Biochemist: The target is a CGGC domain protein from Eubacteriales: MEKEIKKIAILHCKKSGRVCTGAACFRAFYDRKKSFEQYEGQPVELSAYFDCNGCEADKLNDPGFTEKLERMKEEHVDRIHIGKCCLARCEQLNQMKEAMDRVGLSYVEGTH

The starting nanobody, numbered sequentially like the target, is: EVQLVESGGGLVQAGGSLRLSCVASGIIESFEDVAWYRQPPGNERDWVATIFLGEEDYADSVKGRFTVSRDNAKNTLYLQMNSLEPEDTATYYCWDIDNDIWGQGTLVTVSS

The two are predicted to dock like this:
Amino acid sequence: MEKEIKKIAILHCKKSGRVCTGAACFRAFYDRKKSFEQYEGQPVELSAYFDCNGCEADKLNDPGFTEKLERMKEEHVDRIHIGKCCLARCEQLNQMKEAMDRVGLSYVEGTH
Amino acid sequence: EVQLVESGGGLVQAGGSLRLSCVASGIIESFEDVAWYRQPPGNERDWVATIFLGEEDYADSVKGRFTVSRDNAKNTLYLQMNSLEPEDTATYYCWDIDNDIWGQGTLVTVSS
Repeated sequence: MEKEIKKIAILHCKKSGRVCTGAACFRAFYDRKKSFEQYEGQPVELSAYFDCNGCEADKLNDPGFTEKLERMKEEHVDRIHIGKCCLARCEQLNQMKEAMDRVGLSYVEGTH
Repeated sequence: EVQLVESGGGLVQAGGSLRLSCVASGIIESFEDVAWYRQPPGNERDWVATIFLGEEDYADSVKGRFTVSRDNAKNTLYLQMNSLEPEDTATYYCWDIDNDIWGQGTLVTVSS
């Protein structure tokens, strides 16, 4: 049985945020392109766009990152789209995925 | 259609150097956001180095030893690997981030 997706969030790399506005992620979402194609014809809410808090802390031991994930769960975010900026340069991608698993949040890789 | 072809892999003794190339073939509009990943035998793919949004970035394990660079006129991505260690043994993959295209990989074996 497919889970009905009503709310999603986008995780982006804090380092890339120095030069990235997020515009491509939002455009892809509104146009239902790439990883968002699965939502074509569906009233899905993009409820959050959040960063990873940076690279200094282990993402499995980052209370702030864990807090963001717990808040997403409480707000009923159904799926986190892990931005290409994280896929492109984040050494802790697997740790972030594990942190999402521990909280019970679904995720998919990629945005635009 | 765009295809990525890695080359330059081979057998090298510890302490040695190799230069990997990744050539994009076909009609390509952009080869700006690009990365190297590697997959050690029996393990998951690990991020190695990236040029993303005009910035170079490296995994901690390769900083100071590996250098990523790009020749936009030739649509070629390079990875200069110096001071190679047995732990660098892996299949190295090129990733065109914008088009989400991976190469076939080139094997690097570092013997002691």

Structural biologist: Every structure and change in binding here is computed, not measured.

Biochemist: What does W95→R/I97→L in the binder's CDR3 do to affinity?

Structural biologist: It raises predicted affinity. W95 lies against target L87 and A88, whereas R95 forms a salt bridge with target E109. L97 loses isoleucine's backbone hydrogen bond to target K84 but touches K84, L87 and A88. The charge pairing plausibly helps, though the substitutions aren't separated here. Both carry forward.

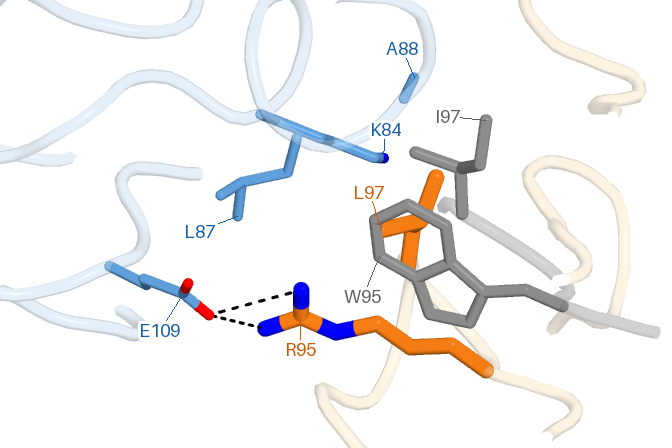
I97→L/W95→R beside target K84, L87, A88 and E109, with old side chains gray, new ones orange and target residues blue. Only one of the repeated predictions is pictured each time, with dashes for its possible hydrogen bonds; the discussion ignores those that don't recur across predictions.

Biochemist: With D57→R in CDR2, would the complex be more or less stable?

Structural biologist: More stable, as modelled, so it is kept. The contacts don't explain why: aspartate's salt bridges to target K15 and R89 disappear, and arginine rests against R89 despite their like charges.

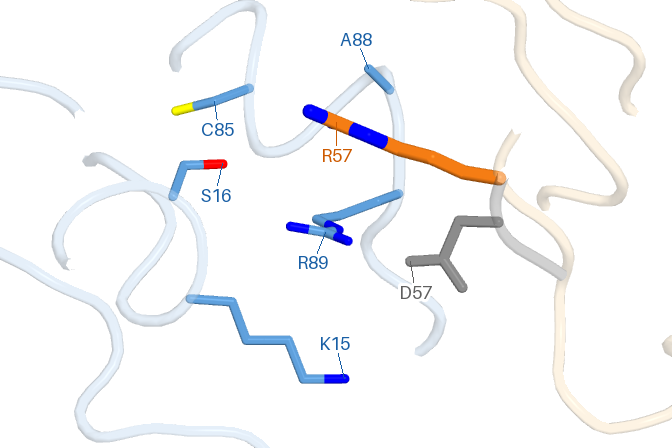
D57→R with target K15, S16 and R89.

Biochemist: Does D98→G in CDR3 compromise binding relative to the running best?

Structural biologist: Yes, severely, in the prediction. D98 has a salt bridge to target K84 and a backbone hydrogen bond to target K34; the variant cannot be placed reliably. Glycine removes the charge and may loosen the loop.

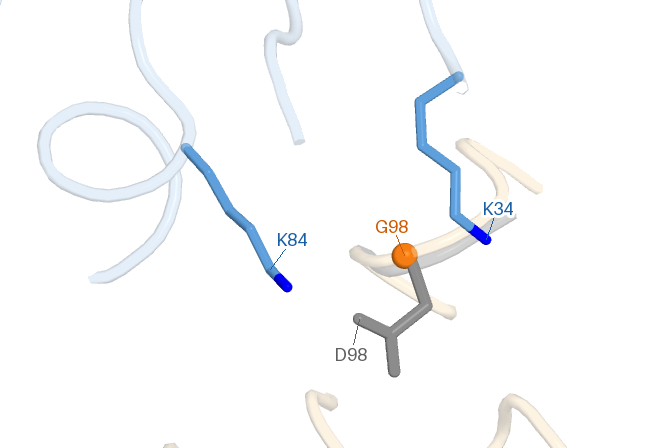
D98→G laid onto the earlier design's pose, with target K34 and K84.

Biochemist: How does L97→V affect affinity?

Structural biologist: Predicted affinity falls sharply. Leucine sits against target K84 and A88, and with valine no dependable binding arrangement emerges. The shorter, branched side chain may fit poorly with its present neighbors.

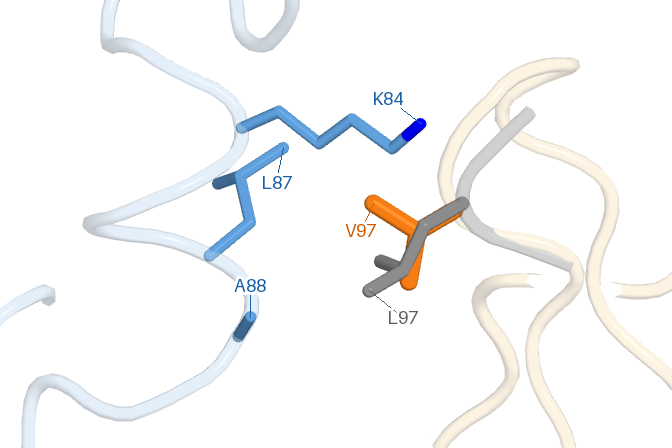
L97→V laid onto the earlier design's pose, with target K84, L87 and A88.

Biochemist: Would F52→Y in CDR2 make the complex more or less stable?

Structural biologist: More stable, by prediction, and it joins the running best. Either ring lies against target K84 and A88, while binder W47 loses a hydrogen bond to the A88 backbone. Tyrosine's hydroxyl may suit these polar surroundings, but no new contact accounts for the gain.

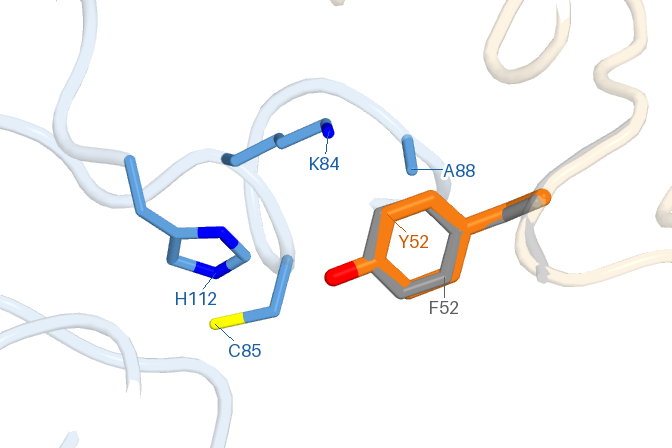
F52→Y with target K84, C85 and A88.

Biochemist: Does R95→W/L97→V compromise binding?

Structural biologist: Yes, predicted binding is far worse, and the binder's placement becomes uncertain. Tryptophan cannot make arginine's salt bridge to target E109, and valine shortens the side chain facing target K84 and A88. Either could be responsible.

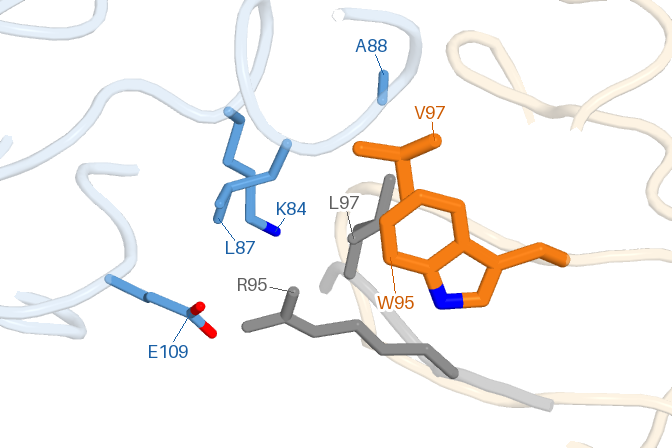
L97→V/R95→W with target K84, L87, A88 and E109.

Biochemist: What happens to affinity with T50→W/R95→K?

Structural biologist: It is predicted to drop steeply, with no trustworthy pose. T50, in CDR2, hydrogen-bonds to the backbone of target A88, where tryptophan may be too bulky. Lysine keeps the charge facing target E109 but lacks arginine's reach and forked tip. Their effects can't be separated.

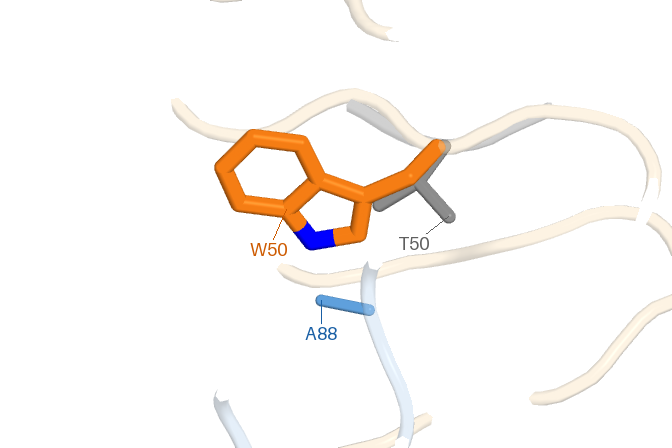
T50→W laid onto the earlier design's pose, with target A88.

Biochemist: And is the complex more or less stable with T50→S?

Structural biologist: More stable in the model, so serine stays. It preserves the hydrogen bond and close contact with target A88, while binder Y52 now reaches target C85 and binder L97 reaches target L87. Shedding a methyl group may let the surfaces settle closer.

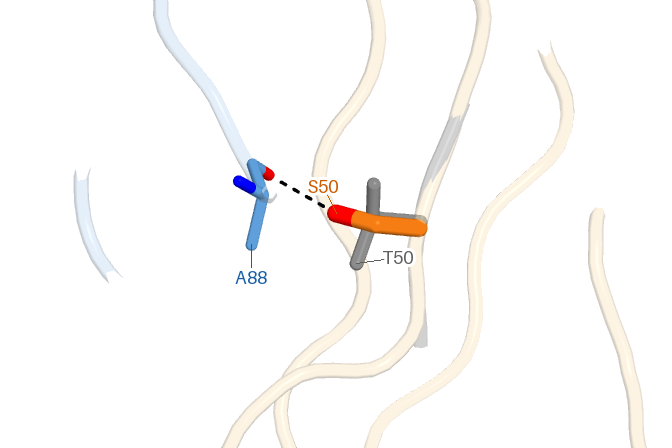
T50→S with target A88.

Biochemist: Does R57→D/D98→G/D100→I compromise binding?

Structural biologist: No, it's a predicted improvement, and all three carry forward. D57 replaces a like-charge encounter with a salt bridge to target R89. G98 gives up aspartate's bonds to target K34 and K84, but binder N99 now hydrogen-bonds to K34. In CDR3, D100 only grazes target E109, whereas I100 rests against target G110. Removing an acid near E109 may help. No single substitution earns the credit, but glycine, so costly alone, is tolerated in this company.

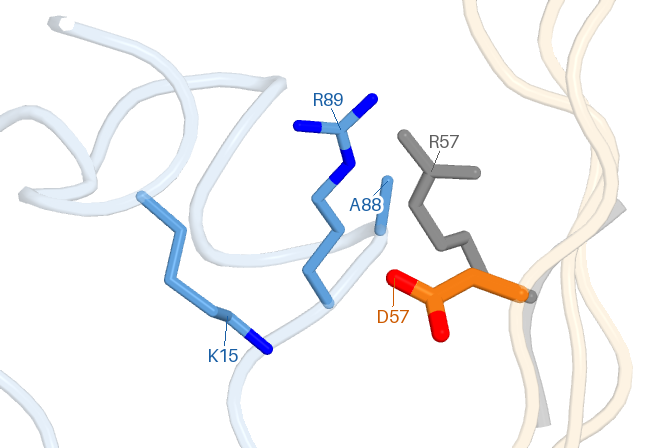
R57→D with target K15, A88 and R89.

Biochemist: What does R95→W by itself do to affinity?

Structural biologist: It greatly reduces predicted affinity. Tryptophan touches target L87 and E109 but cannot form the salt bridge. With this substitution isolated, I infer that charge pairing matters more here than a broad hydrophobic surface.

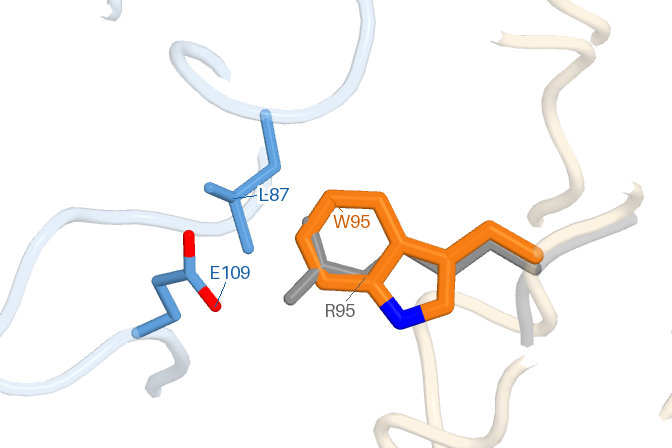
R95→W with target L87 and E109.

Biochemist: Would E55→Y in CDR2 leave the complex more or less stable?

Structural biologist: About equally stable, as computed, so it isn't adopted. Glutamate's salt bridge to target R89 goes, and tyrosine makes no lasting contact. That bridge seems dispensable, perhaps because binder D57 also pairs with R89.

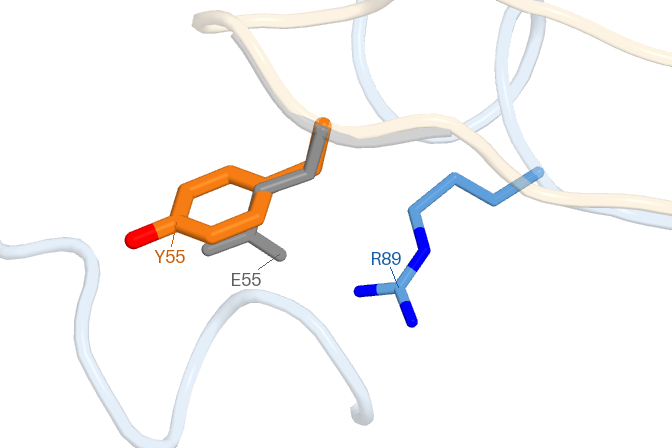
E55→Y with target R89.

Biochemist: Does V34→L/L97→V/N99→E compromise binding?

Structural biologist: No, predicted binding improves, and this becomes the running best. Binder position 34, in CDR1, has no stable target contact either way. V97 keeps leucine's contacts with target K84, L87 and A88, and E99 turns a hydrogen bond to target K34 into a salt bridge. Binder L53 also meets target S16, and binder D57 regains target K15. Valine's earlier cost evidently depends on its surroundings, though the source of this gain is unresolved.

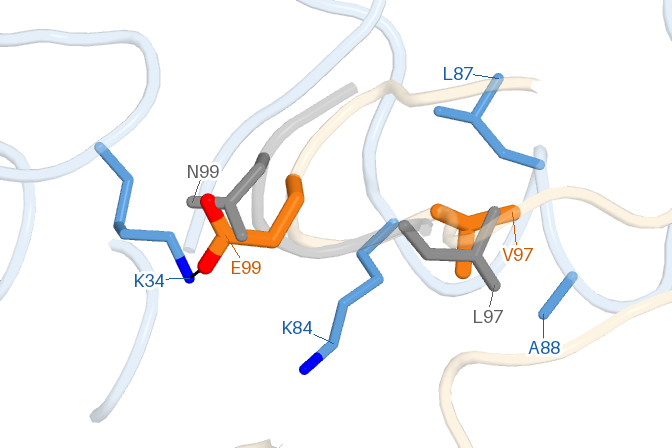
L97→V/N99→E with target K34, K84, L87 and A88.

Biochemist: How does affinity respond to E29→D/R95→W/G98→D?

Structural biologist: It falls heavily in the prediction. In CDR1, the shorter D29 loses glutamate's salt bridge to target K34. W95 trades the bridge to target E109 for contact with target L87. D98 restores a bridge to target K84, without rescuing the design. Tryptophan's cost alone makes it a likely contributor.

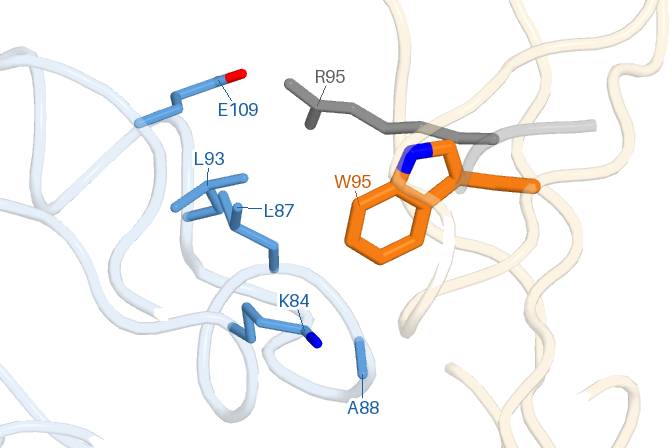
R95→W with target L87, L93 and E109.

Biochemist: With D33→L/V97→I/I100→T, is the complex more or less stable?

Structural biologist: Much less stable, the model says. L33, in CDR1, still touches target K84 but lacks aspartate's salt bridge. I97 contacts the same residues as valine, and T100 loses the contact with target G110, only brushing E109. I suspect positions 33 and 100, but neither is isolated.

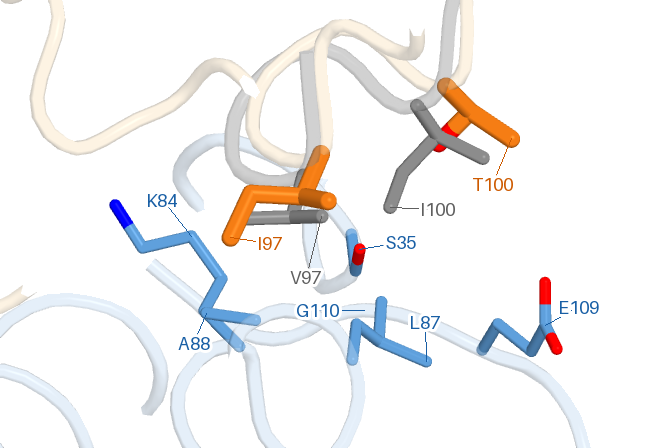
V97→I/I100→T with target K84, L87, A88, E109 and G110.

Biochemist: Does E99→N compromise binding?

Structural biologist: No, it is predicted to roughly match the running best, which keeps glutamate. The salt bridge to target K34 reverts to a hydrogen bond. A neutral polar partner apparently suffices, so E99's charge is unlikely to explain the earlier gain by itself.

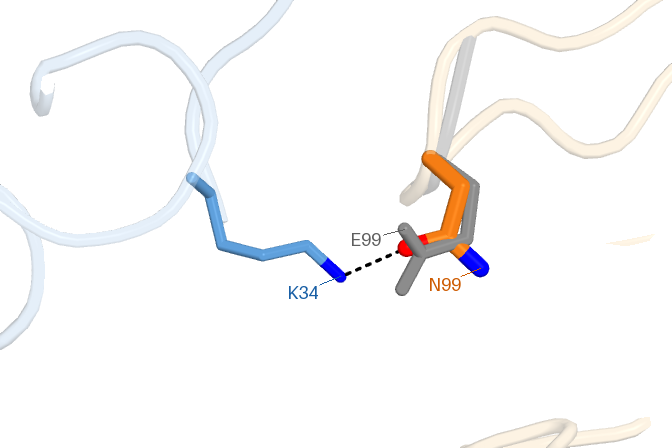
E99→N with target K34.

Biochemist: What does R95→S do to affinity?

Structural biologist: It lowers predicted affinity drastically, and the binder has no reliable placement. Serine is short and neutral, so it cannot replace the bridge to target E109. That both a small and a large neutral residue fare badly suggests arginine's charge and reach are what count.

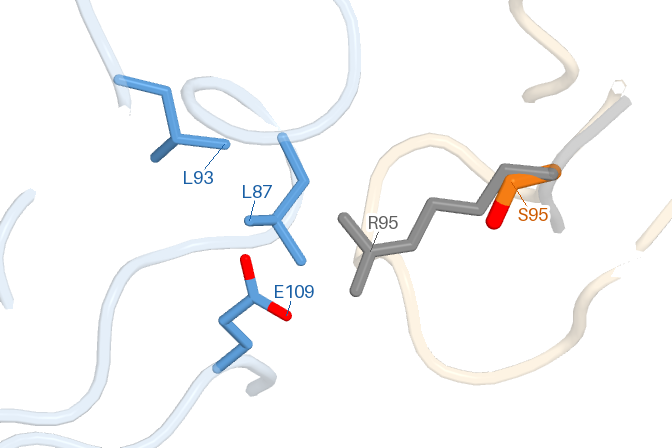
R95→S laid onto the earlier design's pose, with target L87, L93 and E109.

Biochemist: Would S50→D/D57→T/R95→N give a more or less stable complex?

Structural biologist: Far less stable, by prediction, with no convincing pose. D50 replaces the hydroxyl bonded to target A88's backbone with a charge. T57 cannot form aspartate's salt bridges to target K15 and R89, nor N95 the one to target E109. Losing arginine might be enough, so the others can't be judged individually.

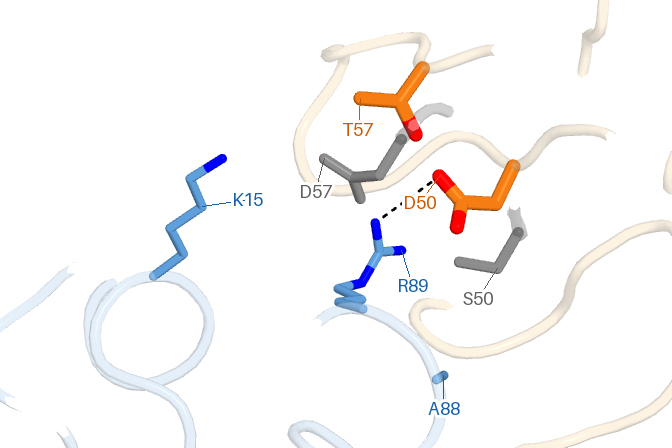
S50→D/D57→T with target K15, A88 and R89.

Biochemist: Does Y52→D/L53→D/A59→K, all in CDR2, compromise binding?

Structural biologist: Yes, greatly, as modelled. Y52 covers target K84, C85, A88 and R89, and L53 touches target S16; neither aspartate holds a contact. K59 lies against target E91, as alanine does, without a salt bridge. Complementary charge seems a poor replacement for close packing here, though the blame can't be divided.

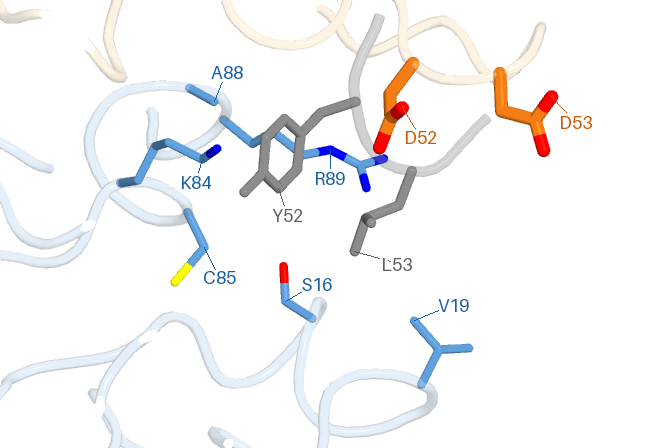
Y52→D/L53→D with target S16, K84, C85, A88 and R89.

Biochemist: Which design is best overall?

Structural biologist: The one from the V34→L/L97→V/N99→E step. It has a confidently modelled interface and is predicted to bind far better than the start: EVQLVESGGGLVQAGGSLRLSCVASGIIESFEDLAWYRQPPGNERDWVASIYLGEEDYADSVKGRFTVSRDNAKNTLYLQMNSLEPEDTATYYCRDVGEIIWGQGTLVTVSS

Its net substitutions are V34→L/T50→S/F52→Y/W95→R/I97→V/D98→G/N99→E/D100→I.

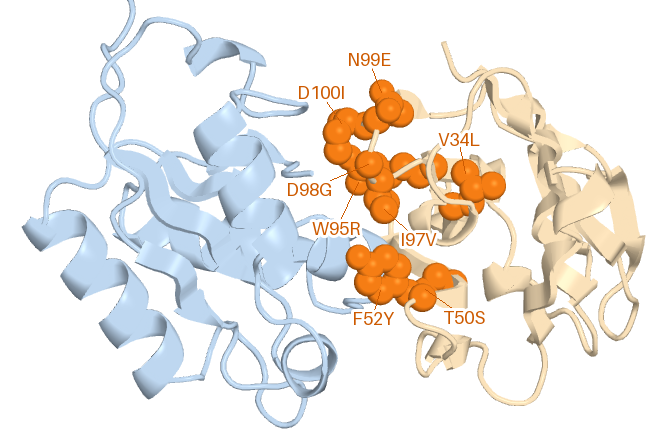
The final complex, with the target pale blue, the binder pale orange and side chains that differ from the start as orange spheres.

Biochemist: What does this target want from a binder?

Structural biologist: The predictions most clearly favor arginine at binder position 95, paired with target E109. Around target K84 to R89, they favor a small hydroxyl at binder 50, tyrosine at 52 and an aliphatic residue at 97, whose best size depends on its neighbors. Binder framework residues Y37 and W47 hydrogen-bond to the backbone of target L87 and A88 in the best design, though neither is varied.

That design also sets binder D33 against target K84, binder E29 near target K34 and binder I100 against target G110, with support only from combined substitutions. Charge matching is less strict elsewhere: binder 99 accepts glutamate or asparagine, 55 tolerates tyrosine, and both arginine and aspartate at 57 feature in predicted gains.

The predictions argue against neutral residues at binder 95 and, less directly, against bulk or charge at 50 and aspartates at 52 and 53. They also caution against adopting G98 or V97 in isolation, since each is costly alone in an earlier design yet belongs to the best one.